Shaping a minibinder against Nitrile-specifier protein 5

The binder covered a patch of loops on Nitrile-specifier protein 5 from Pezizomycotina, where acidic and basic side chains lay among aromatic and aliphatic ones. All structures and effects described here were computed rather than measured by experiment.

Target sequence: MAKLTAQWRKIGEAQSLQRSSQVVAIAEGQAYVFGGELEPRKPRDNDIHVFGVHERGGPSSFHVSTSPSKHSAPSPRVGSAATTINGKIYIFSGRGGIAMAPIDESGGVWEYTTSTLEWTLLSPSNSSAEAMPEARSFHCLASNGHDTLYLHAGCPEKGRLSDLWAFQISEKTWTKLRPAPEPGRGGTSIAFAGMLLFRMNGYDGKNELGGALDIYDPAEDSWTSHTWAADGQSGPGPRSVATLLPLQIGGKDFLLTMFGERDPSALGHEGAGKMLDDVWAFDLAGKQWHMVEGRGDEGLSREEDRPVARGWFAADSLGTSALVQGGVGETNTRLGDAWLLVLD

Starting 91-residue minibinder: MMTADDIMYALAKAASSDEDRGEELQATFDYAERNYGVTDDHIAELKPLMADYRKAFLADRDGGGREDDPPAPLRKAMQTLYDKLKAIMES

This is the structural model for those sequences.
């Protein structure tokens, strides 16, 4: 199978974007950055940081605009998740406060309207706590592009989850769906493509997970799995705090996964684990992984022309391209760069 | 002006560091005394809670802890120290 080719393009770098465990979402030619931390276990802010992005690159002059938080904004947090529908960005929970506890908003979903620069808390119409997902962090969120948000997994007060929930935005209702295959995990990823929801990677409290792409069919409320040898040769190896992004290339659906962390540091949150730098695309129709190779100047690849290996970063897709913003490198520094991977 | 959160972060950093941060800790207590009326007796109440936090912090670090799931004993030690600090600052 031929390898996919791509090109990395640096969009820019700024001190205000130095963060990990933030979210990023793209809407109408802009990338919106929210949350995360610069110092471990200290949420950096709850402002919105915005820069321009196009499907094939960024503007000729890089600039970050910061919208300072207003009294109706979500509190500062890390480990939230975001997805975008029609110029609106949705987030759920995260971890914050001095003790870094899961942020309990009674099942509320935050909606940021990019045209007005305003946050709104969508309070669920569900009448009981059992009918709503508990507060959590390092979960993942995806949308069907219309009225449904899918919430999966993460770290609640204790342990890690394997649950799946749907939020109907217009009705403001949560529905519990069939949970994903065990084990429960945080730092996992989901993506919606081809009317299906895909899940891979994560950390279960003992091991980074890999070698399975779990597939949820909303029409049947059922899970299936695609497996491979998680050896980093026939497909991606185990990892957490990476990404999974839907892309359409040449009329074909792909899932992109890249970067992430394995083998956590012996220093805990004071150090970094091994950061991965590989990029893989899964061909949905062919059910095969393809390693993605970056193009460089006249057949040469230089490290200055690519993002360094990282985890705990934010990412989003835009057409045939993927945005990577910030994260933690192997030197345990919070990165403030933004890169676009352009696939052909 | 340092808030309760800012002071808490300074105390947590001092408690959890392998480096001697005694000068930074004393400056933090001096600031709290000057701006919030914190007393030597209040500081004496905080120090055992800082030690509890340090113990929980080291247990997490030595056990290979992760940023995505700080363990309940560590979070409880942080919250207990913070609640005491806030009560003192508001007294």
């Amino acid at each position: 199978m031929a390898k996919l080719t791509a090109q990395w393009r640096k969009i820019g770098e700024a001190q205000s974007l130095q963060r990990s465990s933030q979210v990023v979402a793209i809407a109408e030619g802009q990338a919106y950055v929210f949350g995360g931390e610069l110092e471990p276990r200290k949420p950096r802010d709850n402002d919105i940081h915005v820069f321009g992005v196009h499907e094939r690159g960024g503007p000729s002059s890089f600039h970050v605009s910061t919208s300072p938080s207003k009294h109706s904004a979500p509190s500062p947090r890390v480990g939230s998740a975001a997805t975008t529908i029609n110029g609106k960005i949705y987030i759920f929970s995260g971890r914050g406060g001095i003790a870094m506890a899961p942020i309990d908003e009674s099942g509320g979903v935050w909606e940021y309207t990019t045209s007005t620069l305003e946050w709104t808390l969508l309070s669920p119409s569900n009448s009981s706590a059992e009918a709503m997902p508990e507060a959590r962090s390092f979960h993942c969120l995806a949308s069907n592009g219309h009225d449904t948000l899918y919430l999966h997994a993460g770290c609640p007060e204790k342990g890690r989850l394997s649950d799946l929930w749907a939020f109907q935005i217009s009705e403001k209702t949560w529905t519990k769906l069939r949970p994903a295959p065990e084990p429960g995990r945080g730092g996992t990823s989901i993506a919606f493509a081809g009317m299906l929801l895909f899940r891979m990677n994560g950390y279960d409290g003992k091991n980074e997970l890999g070698g399975a792409l779990d597939i949820y069919d909303p029409a049947e409320d059922s899970w299936t799995s695609h497996t491979w040898a998680a050896d980093g040769q026939s497909g991606p190896g185990p990892r957490s705090v990476a990404t999974l992004l839907p892309l359409q290339i040449g009329g074909k659906d792909f899932l992109l996964t890249m970067f992430g962390e394995r083998d956590p540091s012996a220093l805990g949150h004071e150090g970094a684990g091994k950061m991965l730098d590989d990029v893989w695309a899964f061909d949905l129709a062919g059910k095969q992984w393809h390693m993605v190779e970056g193009r460089g100047d006249e057949g040469l690849s230089r490290e200055e022309d690519r993002p360094v290996a990282r985890g705990w970063f934010a990412a989003d897709s835009l057409g045939t391209s993927a945005l990577v913003q910030g994260g933690v490198g192997e030197t345990n520094t919070r990165l403030g760069d933004a890169w676009l991977l352009v696939l052909d | 002006m340092m808030t309760a959160d800012d002071i808490m972060y300074a105390l947590a950093k001092a408690a959890s560091s392998d480096e001697d941060r005694g000068e930074e800790l004393q400056a933090t207590f001096d600031y709290a005394e000057r701006n919030y009326g914190v007393t030597d007796d209040h500081i004496a109440e905080l120090k055992p809670l800082m030690a509890d936090y340090r113990k929980a912090f080291l247990a997490d670090r030595d056990g290979g802890g992760r940023e995505d799931d700080p363990p309940a004993p560590l979070r409880k030690a942080m919250q207990t120290l913070y609640d005491k600090l806030k009560a003192i600052m508001e007294s």

The binder's loop from Arg66 to Pro70 met charged and aromatic groups around target Trp312, while its first and fourth helices rested on target Ile98. Each step modified the current lead, initially this starting design.

In step 1, the affinity of the G65H+R66L+R75Y variant was estimated to be far lower than that of the current lead. Binder Arg66 had formed a salt bridge with target Glu261, and binder Arg75 another with target Glu157. The variant could not be placed reliably, but neither leucine nor tyrosine could have supplied those charges.

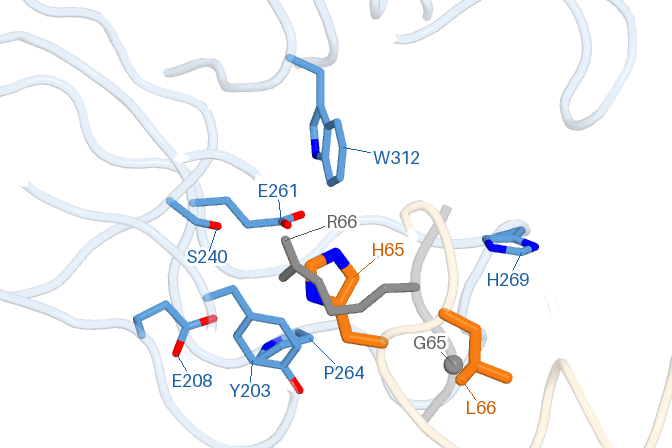
R66L and G65H near target Tyr203, Glu261 and His269, with old side chains gray, new ones orange and target residues blue. Throughout, dashed lines are the polar contacts of just the one model drawn; the description keeps to bonds found in a majority of the models.

In step 2, M8L+R66Y+E67N seemed to hurt predicted binding badly, and no dependable complex emerged. Binder Met8 had touched target Ile98, while binder Arg66 and Glu67 had both lain against target Trp312. Removing two loop charges was a plausible cause, though no replacement was tested alone.

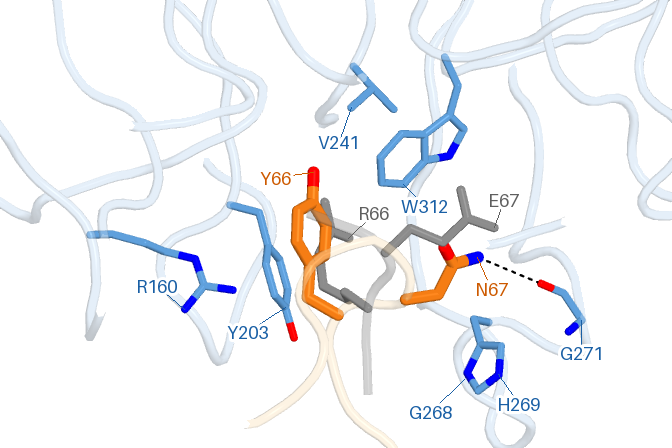
R66Y and E67N near target Tyr203, His269 and Trp312.

Relative to the current lead, F57Y+A72I+Y82F in step 3 seemed to favor complex formation in the model. On the binder's third helix, Tyr57 added a hydrogen bond to target Glu270, and Arg61 gained a salt bridge to the same carboxylate. Binder Ile72 only grazed the target, while binder Phe82 stayed against target Ile98, a nonpolar partner with no need for a hydroxyl. All three replacements were carried forward.

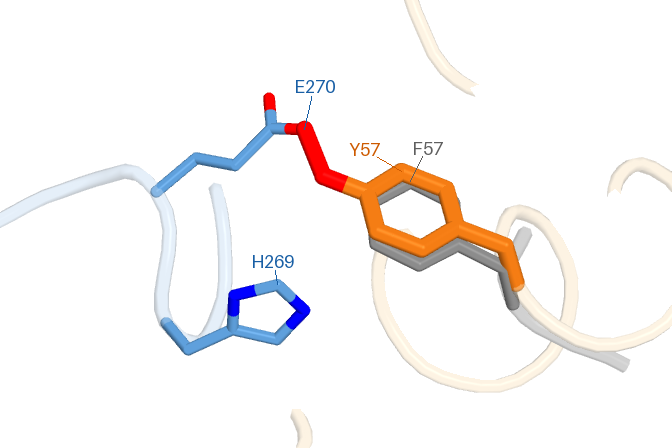
F57Y beside target His269 and Glu270.

Carrying R66G+E67T+F82K, the modelled complex of step 4 appeared far less stable than the current lead. Its geometry was uncertain, but glycine removed the binder side chain that reached target Glu261, and threonine lacked the charge that had paired with target Arg41 and Arg334. Lysine probably also suited target Ile98 poorly.

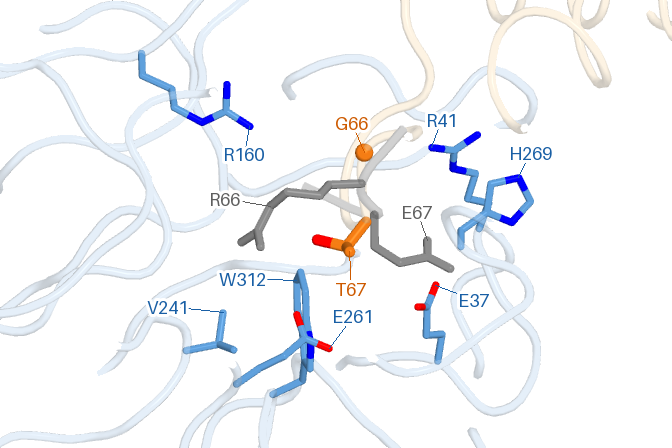
E67T and R66G, laid onto the earlier design's pose, near target Arg41, Glu261 and Trp312.

With D60M+D69H+I72E in step 5, engagement was predicted to be severely impaired. Binder Asp60 and Asp69 had formed salt bridges with target Arg41 and Arg160, respectively, and both were lost. Binder His69 found new hydrogen bonds, including one to target Arg95, but binder Glu72 sat near the like-charged target Glu157. The new bonds apparently could not offset the poorer charge matching.

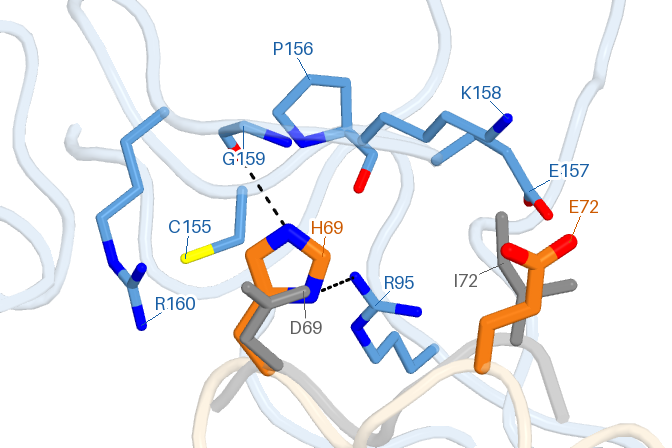
D69H and I72E near target Arg95, Glu157 and Arg160.

Step 6 examined Y57L+R66K+D68N, which greatly diminished computed binding. Binder Lys66 still paired with target Glu261, but binder Asn68 lost the aspartate's salt bridge to target Arg160 and its packing against target Phe138 and Trp312. Binder Leu57 gave up the hydrogen bond to target Glu270. Keeping the loop's positive charge was evidently not enough.

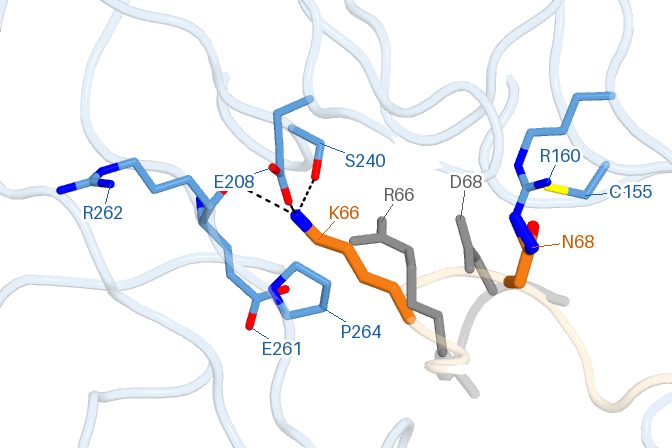
R66K and D68N near target Arg160, Glu208 and Glu261.

In step 7, the affinity of D5E+S17A+M78R was estimated to be higher than that of the current lead. On the binder's fourth helix, Met78 had simply leaned on target Ile98, whereas the arginine hydrogen-bonded to the backbone of target Arg41 and Ile98. A long donor spanning two target loops may explain the gain, since binder Glu5 made only slight contact and binder Ala17 had no steady partner. This variant became the current lead.

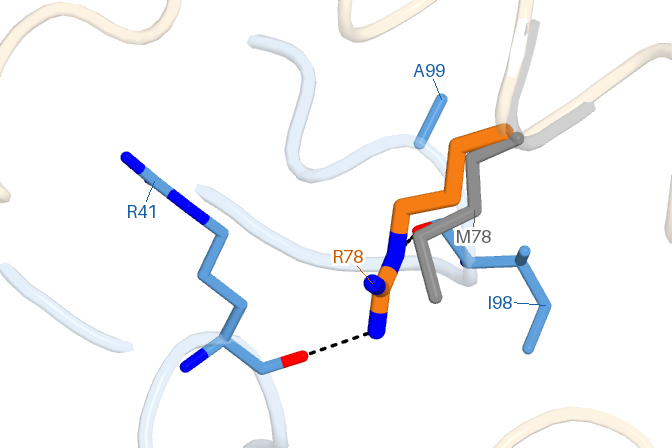
M78R with target Arg41, Ile98 and Ala99.

In step 8, D68N+L74K+F82A seemed to hurt predicted binding severely, leaving no trustworthy placement. Asparagine again removed a charge facing target Arg160, and alanine took away the ring that had covered target Ile98. Binder Leu74 had brushed target Arg41, so a lysine there may have been repelled.

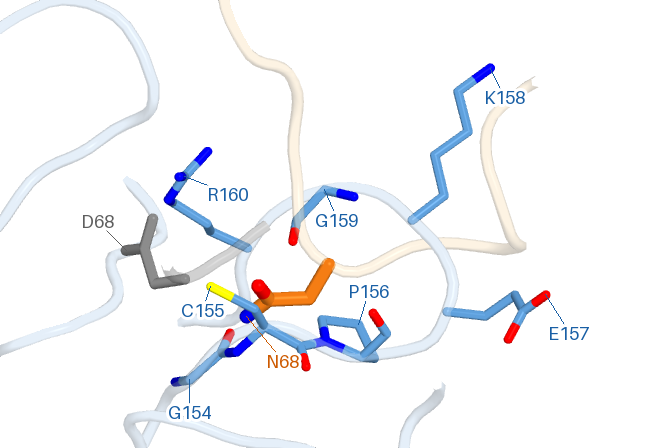
D68N, laid onto the earlier design's pose, near target Cys155 and Arg160.

Relative to the current lead, R66Y+R78M+Q79R in step 9 was predicted to disfavor complex formation strongly. No clear binding mode was found. The binder lost both the Arg66 charge and the Arg78 hydrogen-bond donor, and its Gln79, which had touched target Ala99, grew bulkier. Methionine had served at position 78 before, making the other two replacements likelier causes of so large a drop.

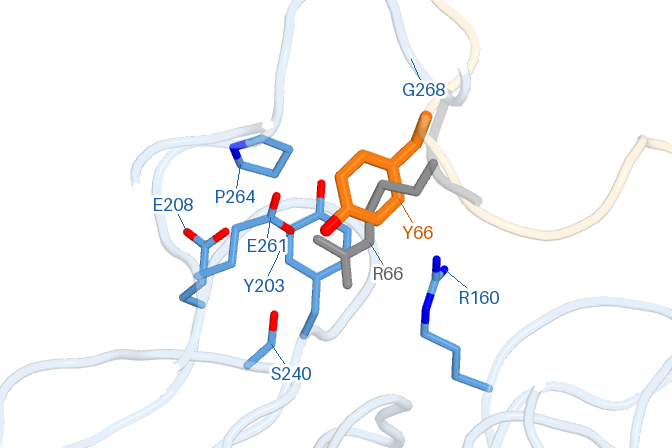
R66Y near target Tyr203, Ser240 and Glu261.

Carrying P70R+R75K+R78Q, the computed complex of step 10 appeared much less stable, and its arrangement was unresolved. Binder Pro70 had rested against target Arg95, where another arginine risked repulsion. The shorter lysine and glutamine may also have missed the target backbone that binder Arg75 and Arg78 had reached.

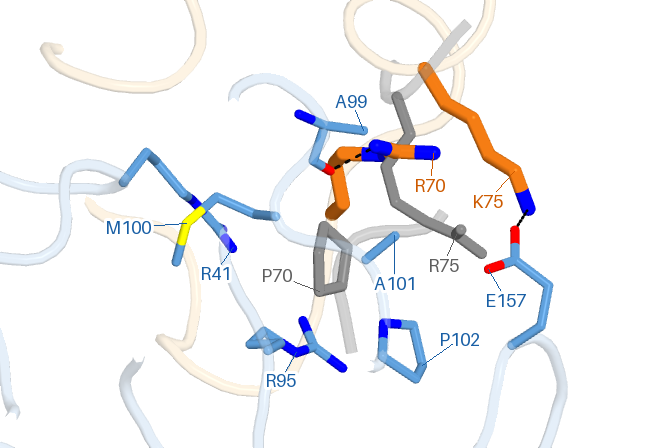
R75K and P70R near target Arg95, Ala99 and Glu157.

When the binder took on M8F+R21M+A44R in step 11, its engagement was predicted to be enhanced. On its first helix, Phe8 lay against target Ile98 as methionine had, perhaps offering a broader, more rigid surface. Binder positions 21 and 44 had no lasting target contact before or after, so the contacts did not clearly explain the gain. All three replacements were kept.

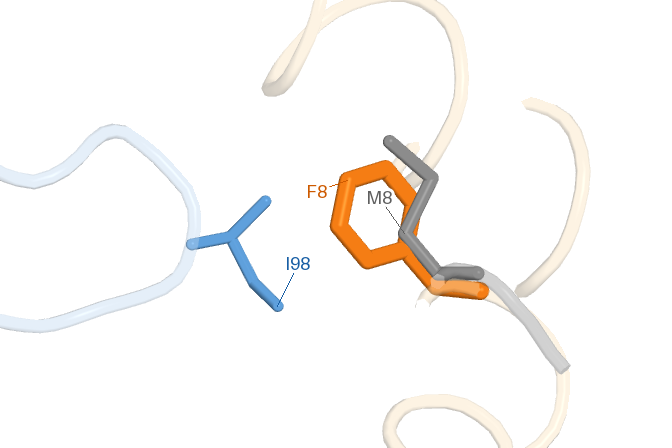
M8F beside target Ile98.

Step 12 examined F8M+E67I+R78E, which sharply diminished modelled binding. Binder Glu67 had hydrogen-bonded to target Ser20 and Ser21 and paired with target Arg334, none of which isoleucine could do. Binder Glu78 could not donate hydrogen bonds to the target backbone, and position 8 lost its ring. Without a reliable structure, these explanations remained inferences.

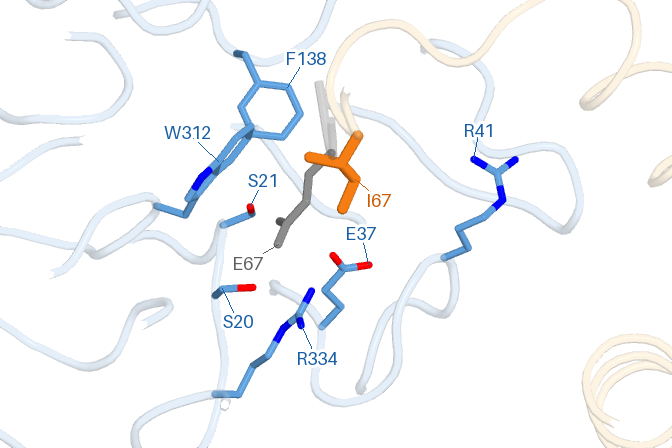
E67I near target Ser20, Ser21 and Arg334.

In step 13, the affinity of E5L+E67P+I72R was estimated to be far below that of the current lead. Binder Leu5 retained contact with target Ile98, and binder Arg72 gained a salt bridge to target Glu157. Binder Pro67 made a backbone hydrogen bond to target Arg95 but lost the glutamate's bonds to target Ser20, Ser21 and Arg334, which probably outweighed the gains.

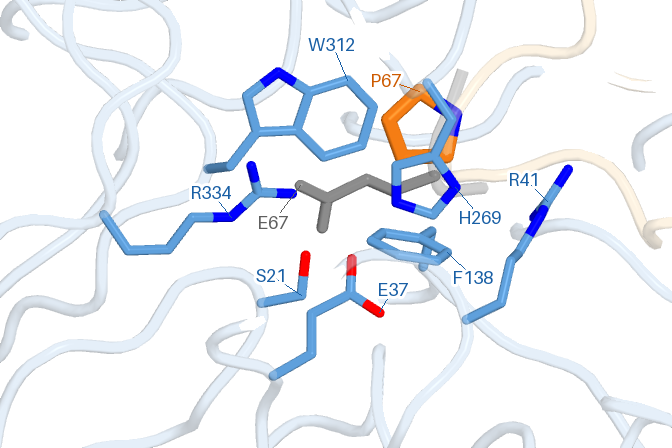
E67P near target Ser21, Trp312 and Arg334.

In step 14, P70Y+R75Y+F82M seemed to hurt computed binding greatly, and the binder had no well-defined position. Replacing its Pro70 may have loosened the loop, while its Tyr75 again lacked the charge to pair with target Glu157. Methionine offered target Ile98 a flexible chain in place of a ring.

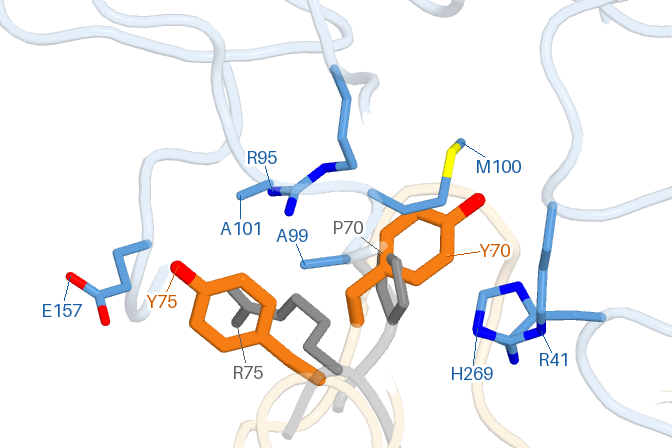
R75Y and P70Y near target Arg41, Arg95 and Glu157.

Relative to the current lead, Y9E+D68R+F82M in step 15 was predicted to disfavor complex formation heavily. Binder Tyr9 and Phe82 had lain against target Lys42 and Ile98, respectively, and both rings were gone. No credible complex was obtained, but reversing the charge of binder Asp68 probably turned attraction to target Arg160 into repulsion.

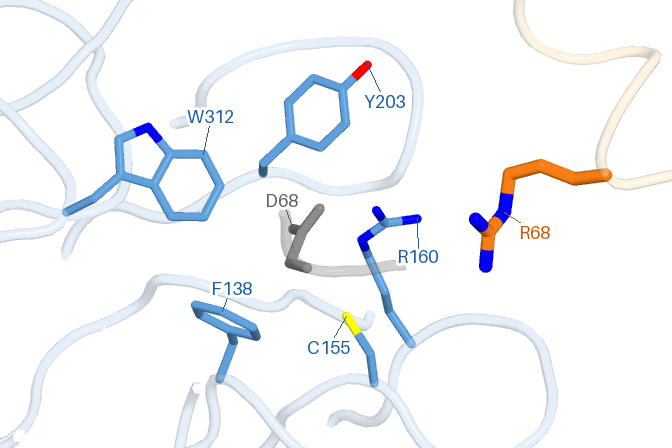
D68R, laid onto the earlier design's pose, near target Phe138, Arg160 and Trp312.

The best design was that of step 11, predicted to bind far better than the start. It carried D5E+M8F+S17A+R21M+A44R+F57Y+A72I+M78R+Y82F.

Final sequence: MMTAEDIFYALAKAASADEDMGEELQATFDYAERNYGVTDDHIRELKPLMADYRKAYLADRDGGGREDDPPIPLRKARQTLFDKLKAIMES

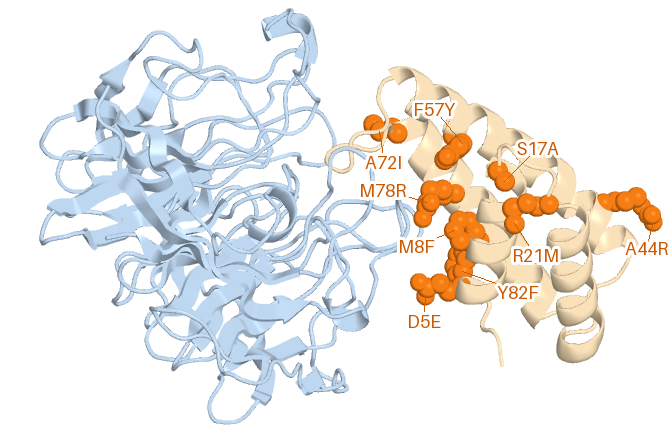
The whole final complex, with the target pale blue, the binder pale orange and side chains differing from the start as orange spheres.

The predictions favored a charged binder loop: Arg66 facing target Glu208 and Glu261, Glu67 facing target Ser20, Ser21 and Arg334, and Asp68 and Asp69 facing target Arg160, followed by Pro70. On the binder's helices, they favored Asp60 opposite target Arg41, Arg75 opposite target Glu157, a long hydrogen-bond donor at 78, and aromatic rings at 8 and 82 around target Ile98. Because replacements came in groups, these individual preferences were inferred. The changes to avoid were neutralizing or reversing the paired charges and, less certainly, stripping the nonpolar cover from target Ile98. Every variant that altered binder positions 66 to 70 was predicted to fare far worse, even when it made new contacts.